# Mutating an antibody Fv against a TusC homolog

The target is the protein TusC homolog from Aliivibrio fischeri.

Target sequence: MNRLGFVFQSAPHSTSKGREGLDAILAASAYSEDIQIFFIGDGVLQLLKNQEPEKILSRDYISGFKMLELYDLEEIFVCQNAMGNRGIKEEYLLIDVDSISNKDINEKLSQCDQIMVF

Starting Fv, numbered sequentially along VH and along VL: VH: EVQLVESGGGLVKPGGSLRLSCAASGFTFSRYVMHWVRQTPEKRLEWVATINRNGKHKYFPDSVKGRFTISRDNAKNSLYLQMNSLRAEDTAVYYCARGHRDSGGRVVLAMGVWGQGTTVTVSS VL: DIVMTQTPLSLSVTPGQPASISCKSSQRLSLSENINYLNWYLQKPGQSPQLLIYYASNRASGVPDRFSGSGSGTDFTLKISRVEAEDVGVYYCMQSINLPFTFGGGTKVEIK

Modelled complex:
């Protein structure tokens, strides 16, 4: 059993963690049949469609999140509280996600064999 | 043996429609991302559409978005391209292509297997 | 859109001699330093394109080891160590890091 959890909790553009996390997921996709991806806290900001003009240079990797669906990665979850606290609706996001509760996130993470945080 | 066979090409006037089909055999069709790629008379290759394994997610370049629709029928091992509001610049050979998987089963977003192509000519 | 620029547009090679094709992208084709999302195709005369190299340096199944790919970031090279008659055709690079997927303009390889 090799269930991998990938957690994004950092805001975009201030670190390389978003790029590193996306690359790690894409590399792992051939080795595990069971990958779950979570966006919590400020991590939900990484999925926003719209961008401010001054941040255009660092947004290339954000478009790469669209590719998750092509890599057969469909278990993509966002924290309901993080979305609500930031006024973010699912229609503002680049990709389809499941918006789930903190309880459900904790339950799913408890079932992962390994968790990587970005 | 893995095969992709396109059909449905032909001559059509501007503003017209065509539906291209691609019959797949020799592999588990439902396990693969599928693409349409066209080759212009100038021999340039252009990506036209991509559809994920279950058909839920579909992607297009701006040049065809809103005019073309991609679909698949996994029970029939078939891929389709519905082309509407055709323009002269849509004239090309249209290839059906299967997404690649390496020897370890890794998804690779490259066109690993290509069909023979079907010709679409848009001319008044 | 990521622009892919190939050079040369064509080359004539004596059989048995090496050939080298360049592909440059307008943006980096890597997210970190692990994978470069650059692919190479060959279209032989009268045939459909076929995959040669994926992710910059990995040969597709059945591709002879005289073909090798290298490069990173924005600069990539396809090398043929000893050109054979069956290697004639048009070579295309393609980036698959972002949508829309985009191809280079092609490099025609001929035997002189």
């Amino acid at each position: 059993m090799n269930r991998l959890g990938f957690v994004f909790q950092s805001a975009p553009h201030s670190t390389s963690k978003g790029r590193e996390g996306l690359d790690a997921i894409l590399a792992a996709s051939a080795y595990s049949e069971d990958i779950q991806i979570f966006f919590i806290g400020d991590g939900v900001l990484q999925l926003l469609k719209n961008q401010e003009p001054e941040k255009i240079l660092s947004r290339d990797y954000i478009s790469g999140f669209k590719m998750l669906e092509l890599y057969d990665l469909e278990e993509i979850f966002v924290c309901q509280n993080a979305m609500g606290n930031r006024g973010i609706k699912e229609e503002y996001l680049l990709i389809d996600v499941d918006s789930i509760s903190n309880k459900d996130i904790n339950e799913k993470l408890s079932q992962c064999d390994q968790i990587m945080v970005f | 043996e893995v095969q992709l066979v396109e059909s449905g090409g032909g001559l059509v006037k501007p503003g017209g429609s065509l539906r291209l089909s691609c019959a797949a055999s020799g592999f588990t069709f439902s396990r693969y991302v599928m693409h349409w790629v066209r080759q212009t008379p100038e021999k340039r290759l252009e990506w036209v559409a991509t559809i994920n394994r279950n058909g839920k997610h579909k992607y297009f370049p701006d040049s065809v978005k809103g005019r073309f629709t991609i679909s698949r029928d996994n029970a029939k091992n078939s891929l389709y391209l519905q082309m509407n509001s055709l323009r002269a610049e849509d004239t090309a050979v249209y290839y059906c292509a299967r997404g690649h998987r390496d020897s370890g089963g890794r998804v690779v977003l490259a066109m690993g297997v290509w069909g023979q192509g079907t010709t679409v000519t848009v001319s008044s | 859109d990521i622009v892919m620029t190939q050079t040369p547009l064509s080359l004539s090679v004596t059989p048995g001699q090496p050939a080298s094709i360049s592909c440059k992208s307008s943006q980096r084709l890597s997210l970190s330093e692990n994978i470069n999302y650059l692919n190479w195709y060959l279209q032989k005369p009268g045939q459909s394109p076929q995959l040669l190299i994926y992710y910059a340096s990995n040969r597709a199944s059945g591709v002879p080891d005289r073909f090798s790919g290298s490069g990173s970031g924005t600069d990539f090279t396809l090398k043929i160590s000893r050109v054979e008659a069956e290697d004639v055709g048009v070579y295309y690079c393609m980036q698959s890091i972002n949508l829309p997927f985009t191809f280079g303009g092609g490099t025609k390889v001929e035997i002189k």

Each effect comes from comparing predicted interfaces, so structures and outcomes alike are computed rather than measured.

Step 1. VL Ser32Gly has a positive predicted effect. The serine, in CDR-L1, lies against target Asp23 and hydrogen-bonds to it, whereas the glycine only grazes that residue. Nearby, however, VL Asn34 now reaches target Ala27 and VL Tyr37 meets target Leu26. A reasonable inference is that, with these neighbours, removing the side chain lets the loop settle more comfortably on the target helix. This variant becomes the current lead.

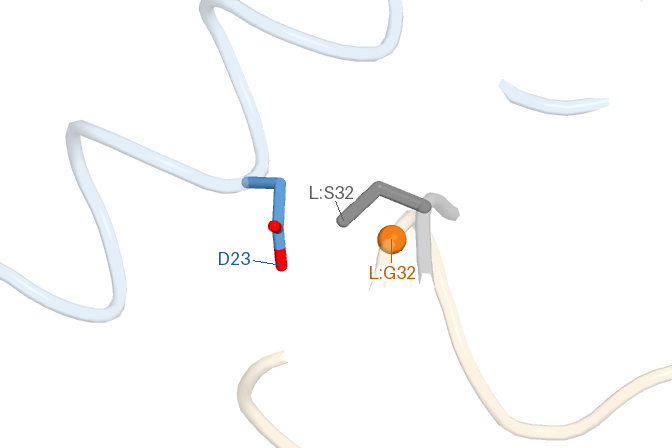
VL Ser32Gly beside target Asp23, with the old side chain in gray, the new residue in orange and the target in blue. In every panel, a dashed line is a polar contact in that particular model; a bond that most other predictions lack is treated as absent in the text.

Step 2. With VL Asn34Ser + VL Asn98Gly, the predicted effect is neutral. VL Asn34 hydrogen-bonds to target Asp23 and rests on Asp23 and Ala27, which the shorter serine hardly reaches. In CDR-L3, glycine gives up the hydrogen bond from VL Asn98 to target Ser63. New VH contacts, including a salt bridge from VH Arg53 to target Glu74, may offset these losses. Neither mutation is kept.

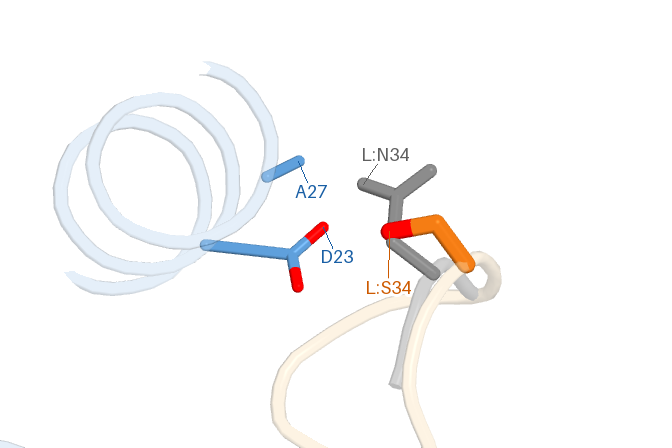
VL Asn34Ser with target Asp23 and Ala27.

Step 3. VH Arg106Gln + VL Asn34Ser leaves the prediction essentially unchanged. In CDR-H3, glutamine lies on target Ser29 and Ala30 as arginine does, but lacks the hydrogen bond to the Ala30 backbone. This time VL Ser34 keeps the bond to target Asp23, although the packing around it is lost. Both sites seem to tolerate a smaller polar residue, and the current lead stays.

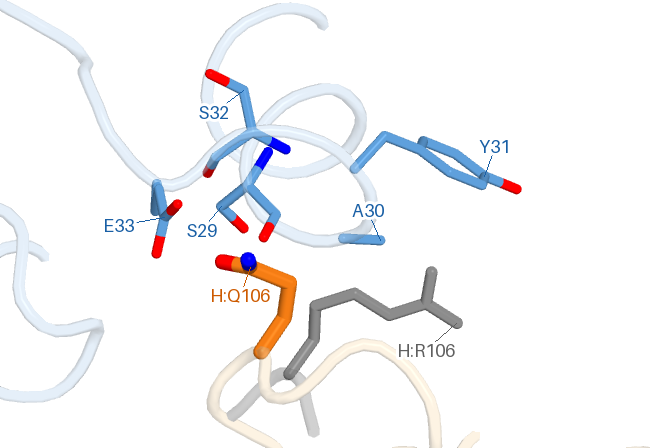
VH Arg106Gln with the target stretch from Ser29 to Glu33.

Step 4. The predicted effect of VH Arg106Asp + VL Tyr37Trp is neutral. The aspartate trades a hydrogen bond to the backbone of target Ala30 for one to target Ser29. In CDR-L1, the larger tryptophan ring extends beyond target Leu26 to Met67 and Tyr71, but VL Leu99 loses target Met67 and VL Asn98 its bond to target Ser63. Contact appears to be redistributed with little net gain, and the pair is dropped.

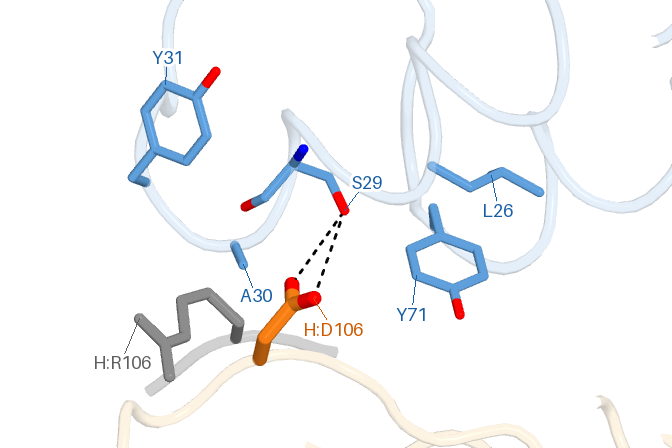
VH Arg106Asp with target Leu26, Ser29, Ala30, Tyr31 and Tyr71.

Step 5. For VH Thr50Trp + VL Asn34Tyr, the predicted effect is negative. In CDR-H2, tryptophan keeps the threonine's contact with target Leu70 and adds Glu69, while VH His57 loses its hydrogen bond to that glutamate. VL Tyr34 still leans on target Asp23, but no longer bonds to it or covers Ala27. Large rings may be crowding sites suited to smaller polar groups, though the cost cannot be assigned to either mutation alone. Both are discarded.

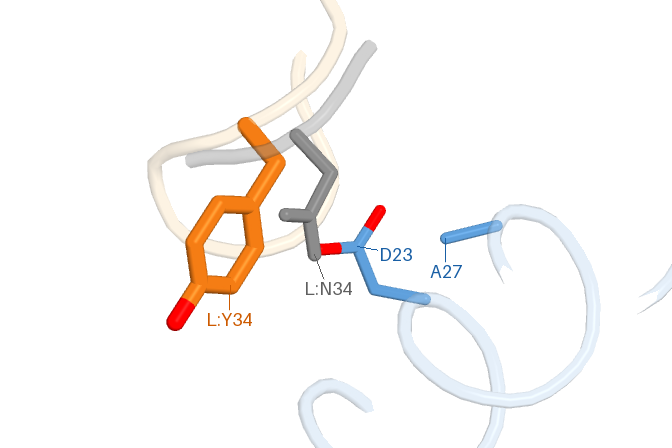
VL Asn34Tyr with target Asp23 and Ala27.

Step 6. VH Arg106Lys + VL Leu31Tyr has a slightly positive predicted effect. VL Leu31 sits against target Leu22, Asp23 and Tyr61, and tyrosine keeps these while reaching target Leu26 and Gly64. A broad ring plausibly suits this largely nonpolar patch between helices. The lysine stays on target Ser29 and Ala30, with backbone hydrogen bonds to target Ser29 and Ser32 replacing the one to Ala30. Either mutation could supply the small gain, and both enter the current lead.

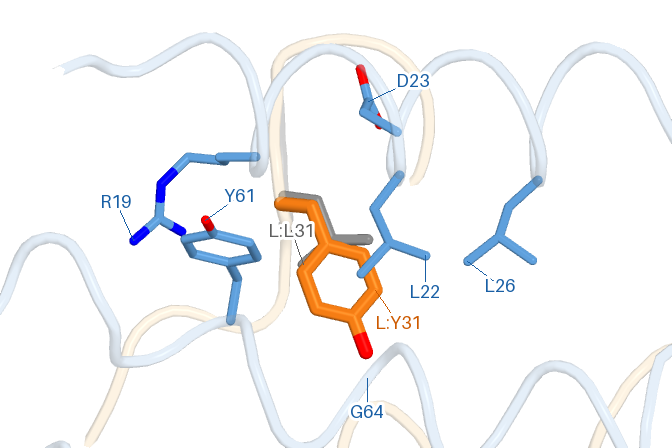
VL Leu31Tyr with target Arg19, Leu22, Asp23, Leu26, Tyr61 and Gly64.

Step 7. VH Arg53Lys + VH His57Tyr makes no appreciable predicted difference. Both positions are in CDR-H2. Lysine reproduces the arginine's packing and salt bridge with target Asp72. Tyrosine, like histidine, lies across target Glu69 and Asp96, but hydrogen-bonds to Asp96 instead of Glu69, and VH Tyr59 loses its own bond to Glu69. The chemistry facing this acidic patch remains broadly similar, which may explain the result. The current lead is retained.

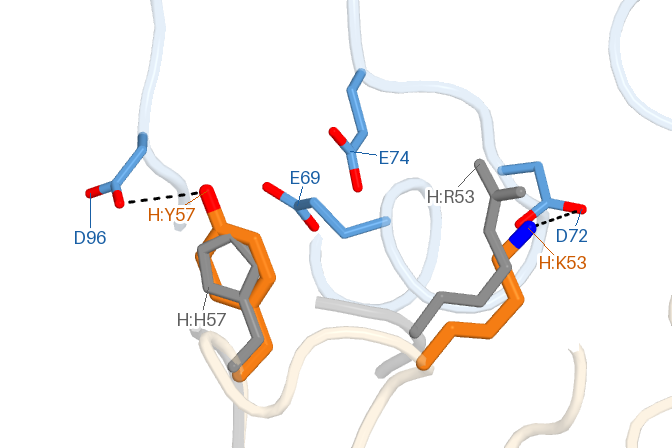
VH Arg53Lys + VH His57Tyr with target Glu69, Asp72, Glu74 and Asp96.

Step 8. With VH Leu109Ile + VL Ile97Phe, the predicted effect is neutral. In CDR-H3, isoleucine covers target Leu70 and Tyr71 just as leucine does, as one might expect of hydrophobic isomers. In CDR-L3, VL Ile97 only brushes target Met67, while phenylalanine lands on target Asp60, a charged residue that probably offers a nonpolar ring little. Neither mutation is carried forward.

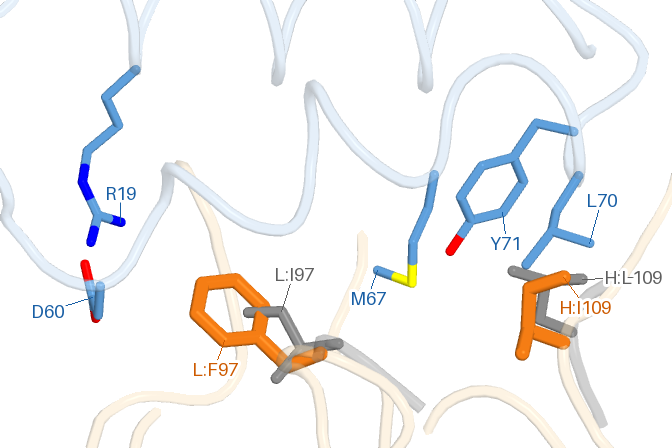
VH Leu109Ile + VL Ile97Phe with target Arg19, Asp60, Met67, Leu70 and Tyr71.

Step 9. The prediction for VH His57Lys + VH Lys106Asn is level with the current lead. VH Lys57 replaces the histidine's hydrogen bond with salt bridges to target Glu69 and Asp96. Meanwhile, the shorter VH Asn106 loses the backbone bonds to target Ser29 and Ser32 and most of its contact with Ser29 and Ala30. A gain and a loss may cancel, or the salt bridges may be worth little once the charges shed their water. The pair is set aside.

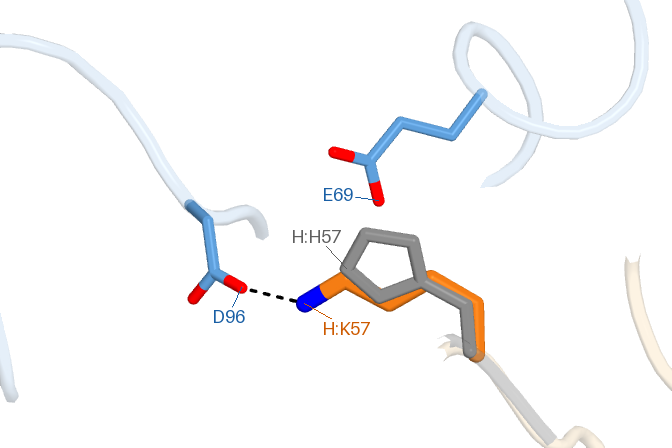
VH His57Lys with target Glu69 and Asp96.

Step 10. VL Gly32Ser + VL Asn34Ser has a neutral predicted effect. In the current lead, VL Gly32 bonds to target Asp23 through its backbone, alongside the bond from VL Asn34. Both serines also hydrogen-bond to Asp23, but VL position 34 stops packing against it and target Ala27. Restoring the serine removed in step 1 carries no evident net cost here, so the advantage of glycine may depend on its neighbours. The current lead keeps VL Gly32 and Asn34.

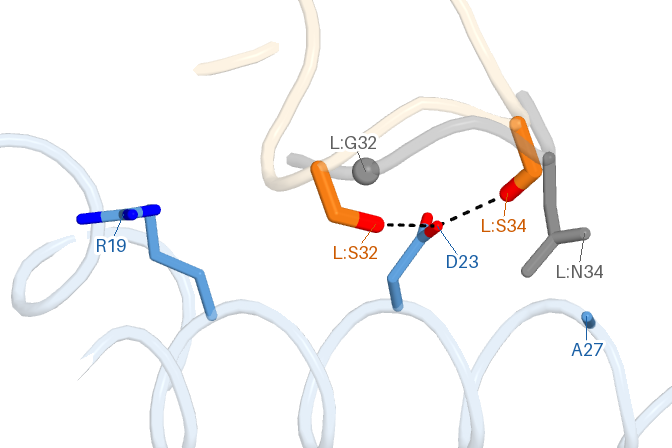
VL Gly32Ser + VL Asn34Ser with target Arg19, Asp23 and Ala27.

Step 11. For VL Asn34His, the predicted effect is negligible. Histidine preserves the asparagine's hydrogen bond to target Asp23 and its packing on Asp23 and Ala27. A compact ring that can donate a hydrogen bond appears to do the same job as the amide. Asparagine stays.

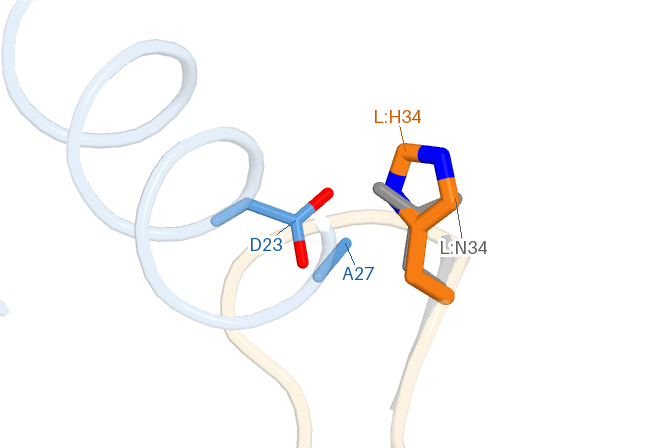
VL Asn34His with target Asp23 and Ala27.

Step 12. VH Tyr59Asn + VH Asp102Tyr leaves the prediction about where it was. In CDR-H2, asparagine loses the tyrosine's hydrogen bond to target Glu69 and scarcely reaches target Leu70. In CDR-H3, VH Asp102 has no consistent partner, whereas tyrosine rests on target Ala30. VH Asn52 also picks up contacts with target Glu69, Leu70 and Asp72, perhaps compensating for the lost ring. The current lead is unchanged.

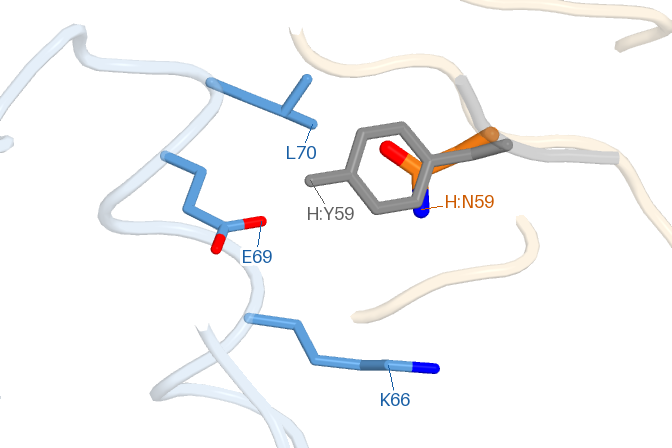
VH Tyr59Asn with target Lys66, Glu69 and Leu70.

Step 13. The predicted effect of VH Asn52Arg + VH Arg101Asn is negative. VH Asn52 only skims the target, while arginine forms salt bridges with target Asp72 and Glu74 and bonds to the Glu69 backbone. In CDR-H3, VH Asn101 loses the arginine's marginal contact with target Asp72. VH Thr50 also comes off target Leu70, and VH Arg53 no longer packs against Asp72. The new arginine may displace its neighbours, or the charge of VH Arg101 may matter, but the contacts do not settle the cause. Both mutations are rejected.

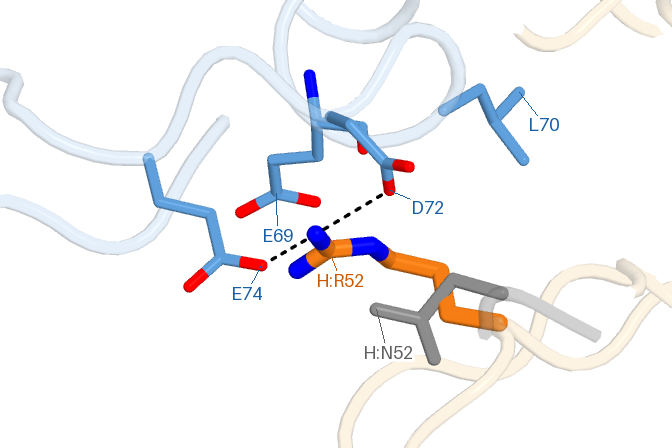
VH Asn52Arg with target Glu69, Leu70, Asp72 and Glu74.

Step 14. With VH Arg53Gln + VH Asp102Asn, the predicted effect is positive. Glutamine replaces the salt bridge to target Asp72 with hydrogen bonds to Asp72 and the backbone of target Leu70. VH Asn102 bonds to the backbone of target Ala30, where the aspartate had no stable contact, and VH Lys106 gains contact with target Tyr31 and a salt bridge to target Glu33. An amide can donate a hydrogen bond to a backbone carbonyl as a carboxylate cannot, and removing a negative charge may also suit this acidic surface. The two mutations' contributions cannot be separated, and both join the current lead.

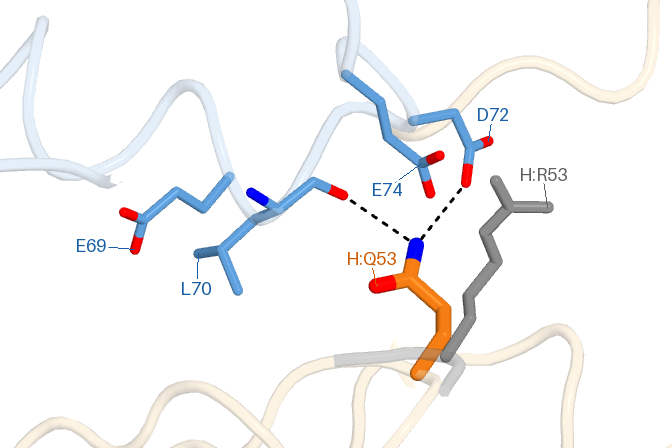
VH Arg53Gln with target Glu69, Leu70, Asp72 and Glu74.

The best design overall carries VH Arg53Gln + VH Asp102Asn + VH Arg106Lys + VL Leu31Tyr + VL Ser32Gly, from steps 1, 6 and 14. Relative to the start, the predicted effect is strongly positive, although confidence in the modelled interface is only moderate.

Final Fv: VH: EVQLVESGGGLVKPGGSLRLSCAASGFTFSRYVMHWVRQTPEKRLEWVATINQNGKHKYFPDSVKGRFTISRDNAKNSLYLQMNSLRAEDTAVYYCARGHRNSGGKVVLAMGVWGQGTTVTVSS VL: DIVMTQTPLSLSVTPGQPASISCKSSQRLSYGENINYLNWYLQKPGQSPQLLIYYASNRASGVPDRFSGSGSGTDFTLKISRVEAEDVGVYYCMQSINLPFTFGGGTKVEIK

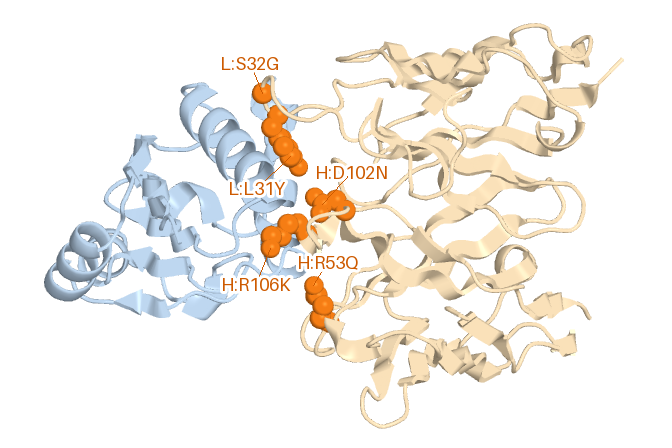
The final complex, with the target in pale blue, the Fv in pale orange and the side chains that differ from the start as orange spheres.

Against this target, the predictions favor a hydrophobic centre flanked by hydrogen-bond donors. Target Met67, Leu70 and Tyr71 form that centre, covered by VH Val33, Thr50, Tyr59, Val107 and Leu109 and by VL Leu99 and Phe101. These mostly nonpolar side chains are all present from the start, and several are never varied, so their importance is inferred from contacts.

Around target Asp23, the favored CDR-L1 has an aromatic ring at VL position 31, glycine at 32 and a compact polar residue at 34, where asparagine, histidine and serine are all tolerated. The glycine is the only gain traced to a single mutation, and even that may depend on context.

On the VH side, the predictions favor neutral amides together at positions 53 and 102, bonding to the target backbone at Leu70 and Ala30. Lysine at VH position 106 fits along target Ser29 to Glu33, though that site accepts other polar residues. The combinations to avoid are large aromatics at VH 50 and VL 34, and arginine at VH 52 with loss of VH Arg101. Extra salt bridges to target Glu69, Asp72, Glu74 or Asp96 are no reliable route to better predicted binding.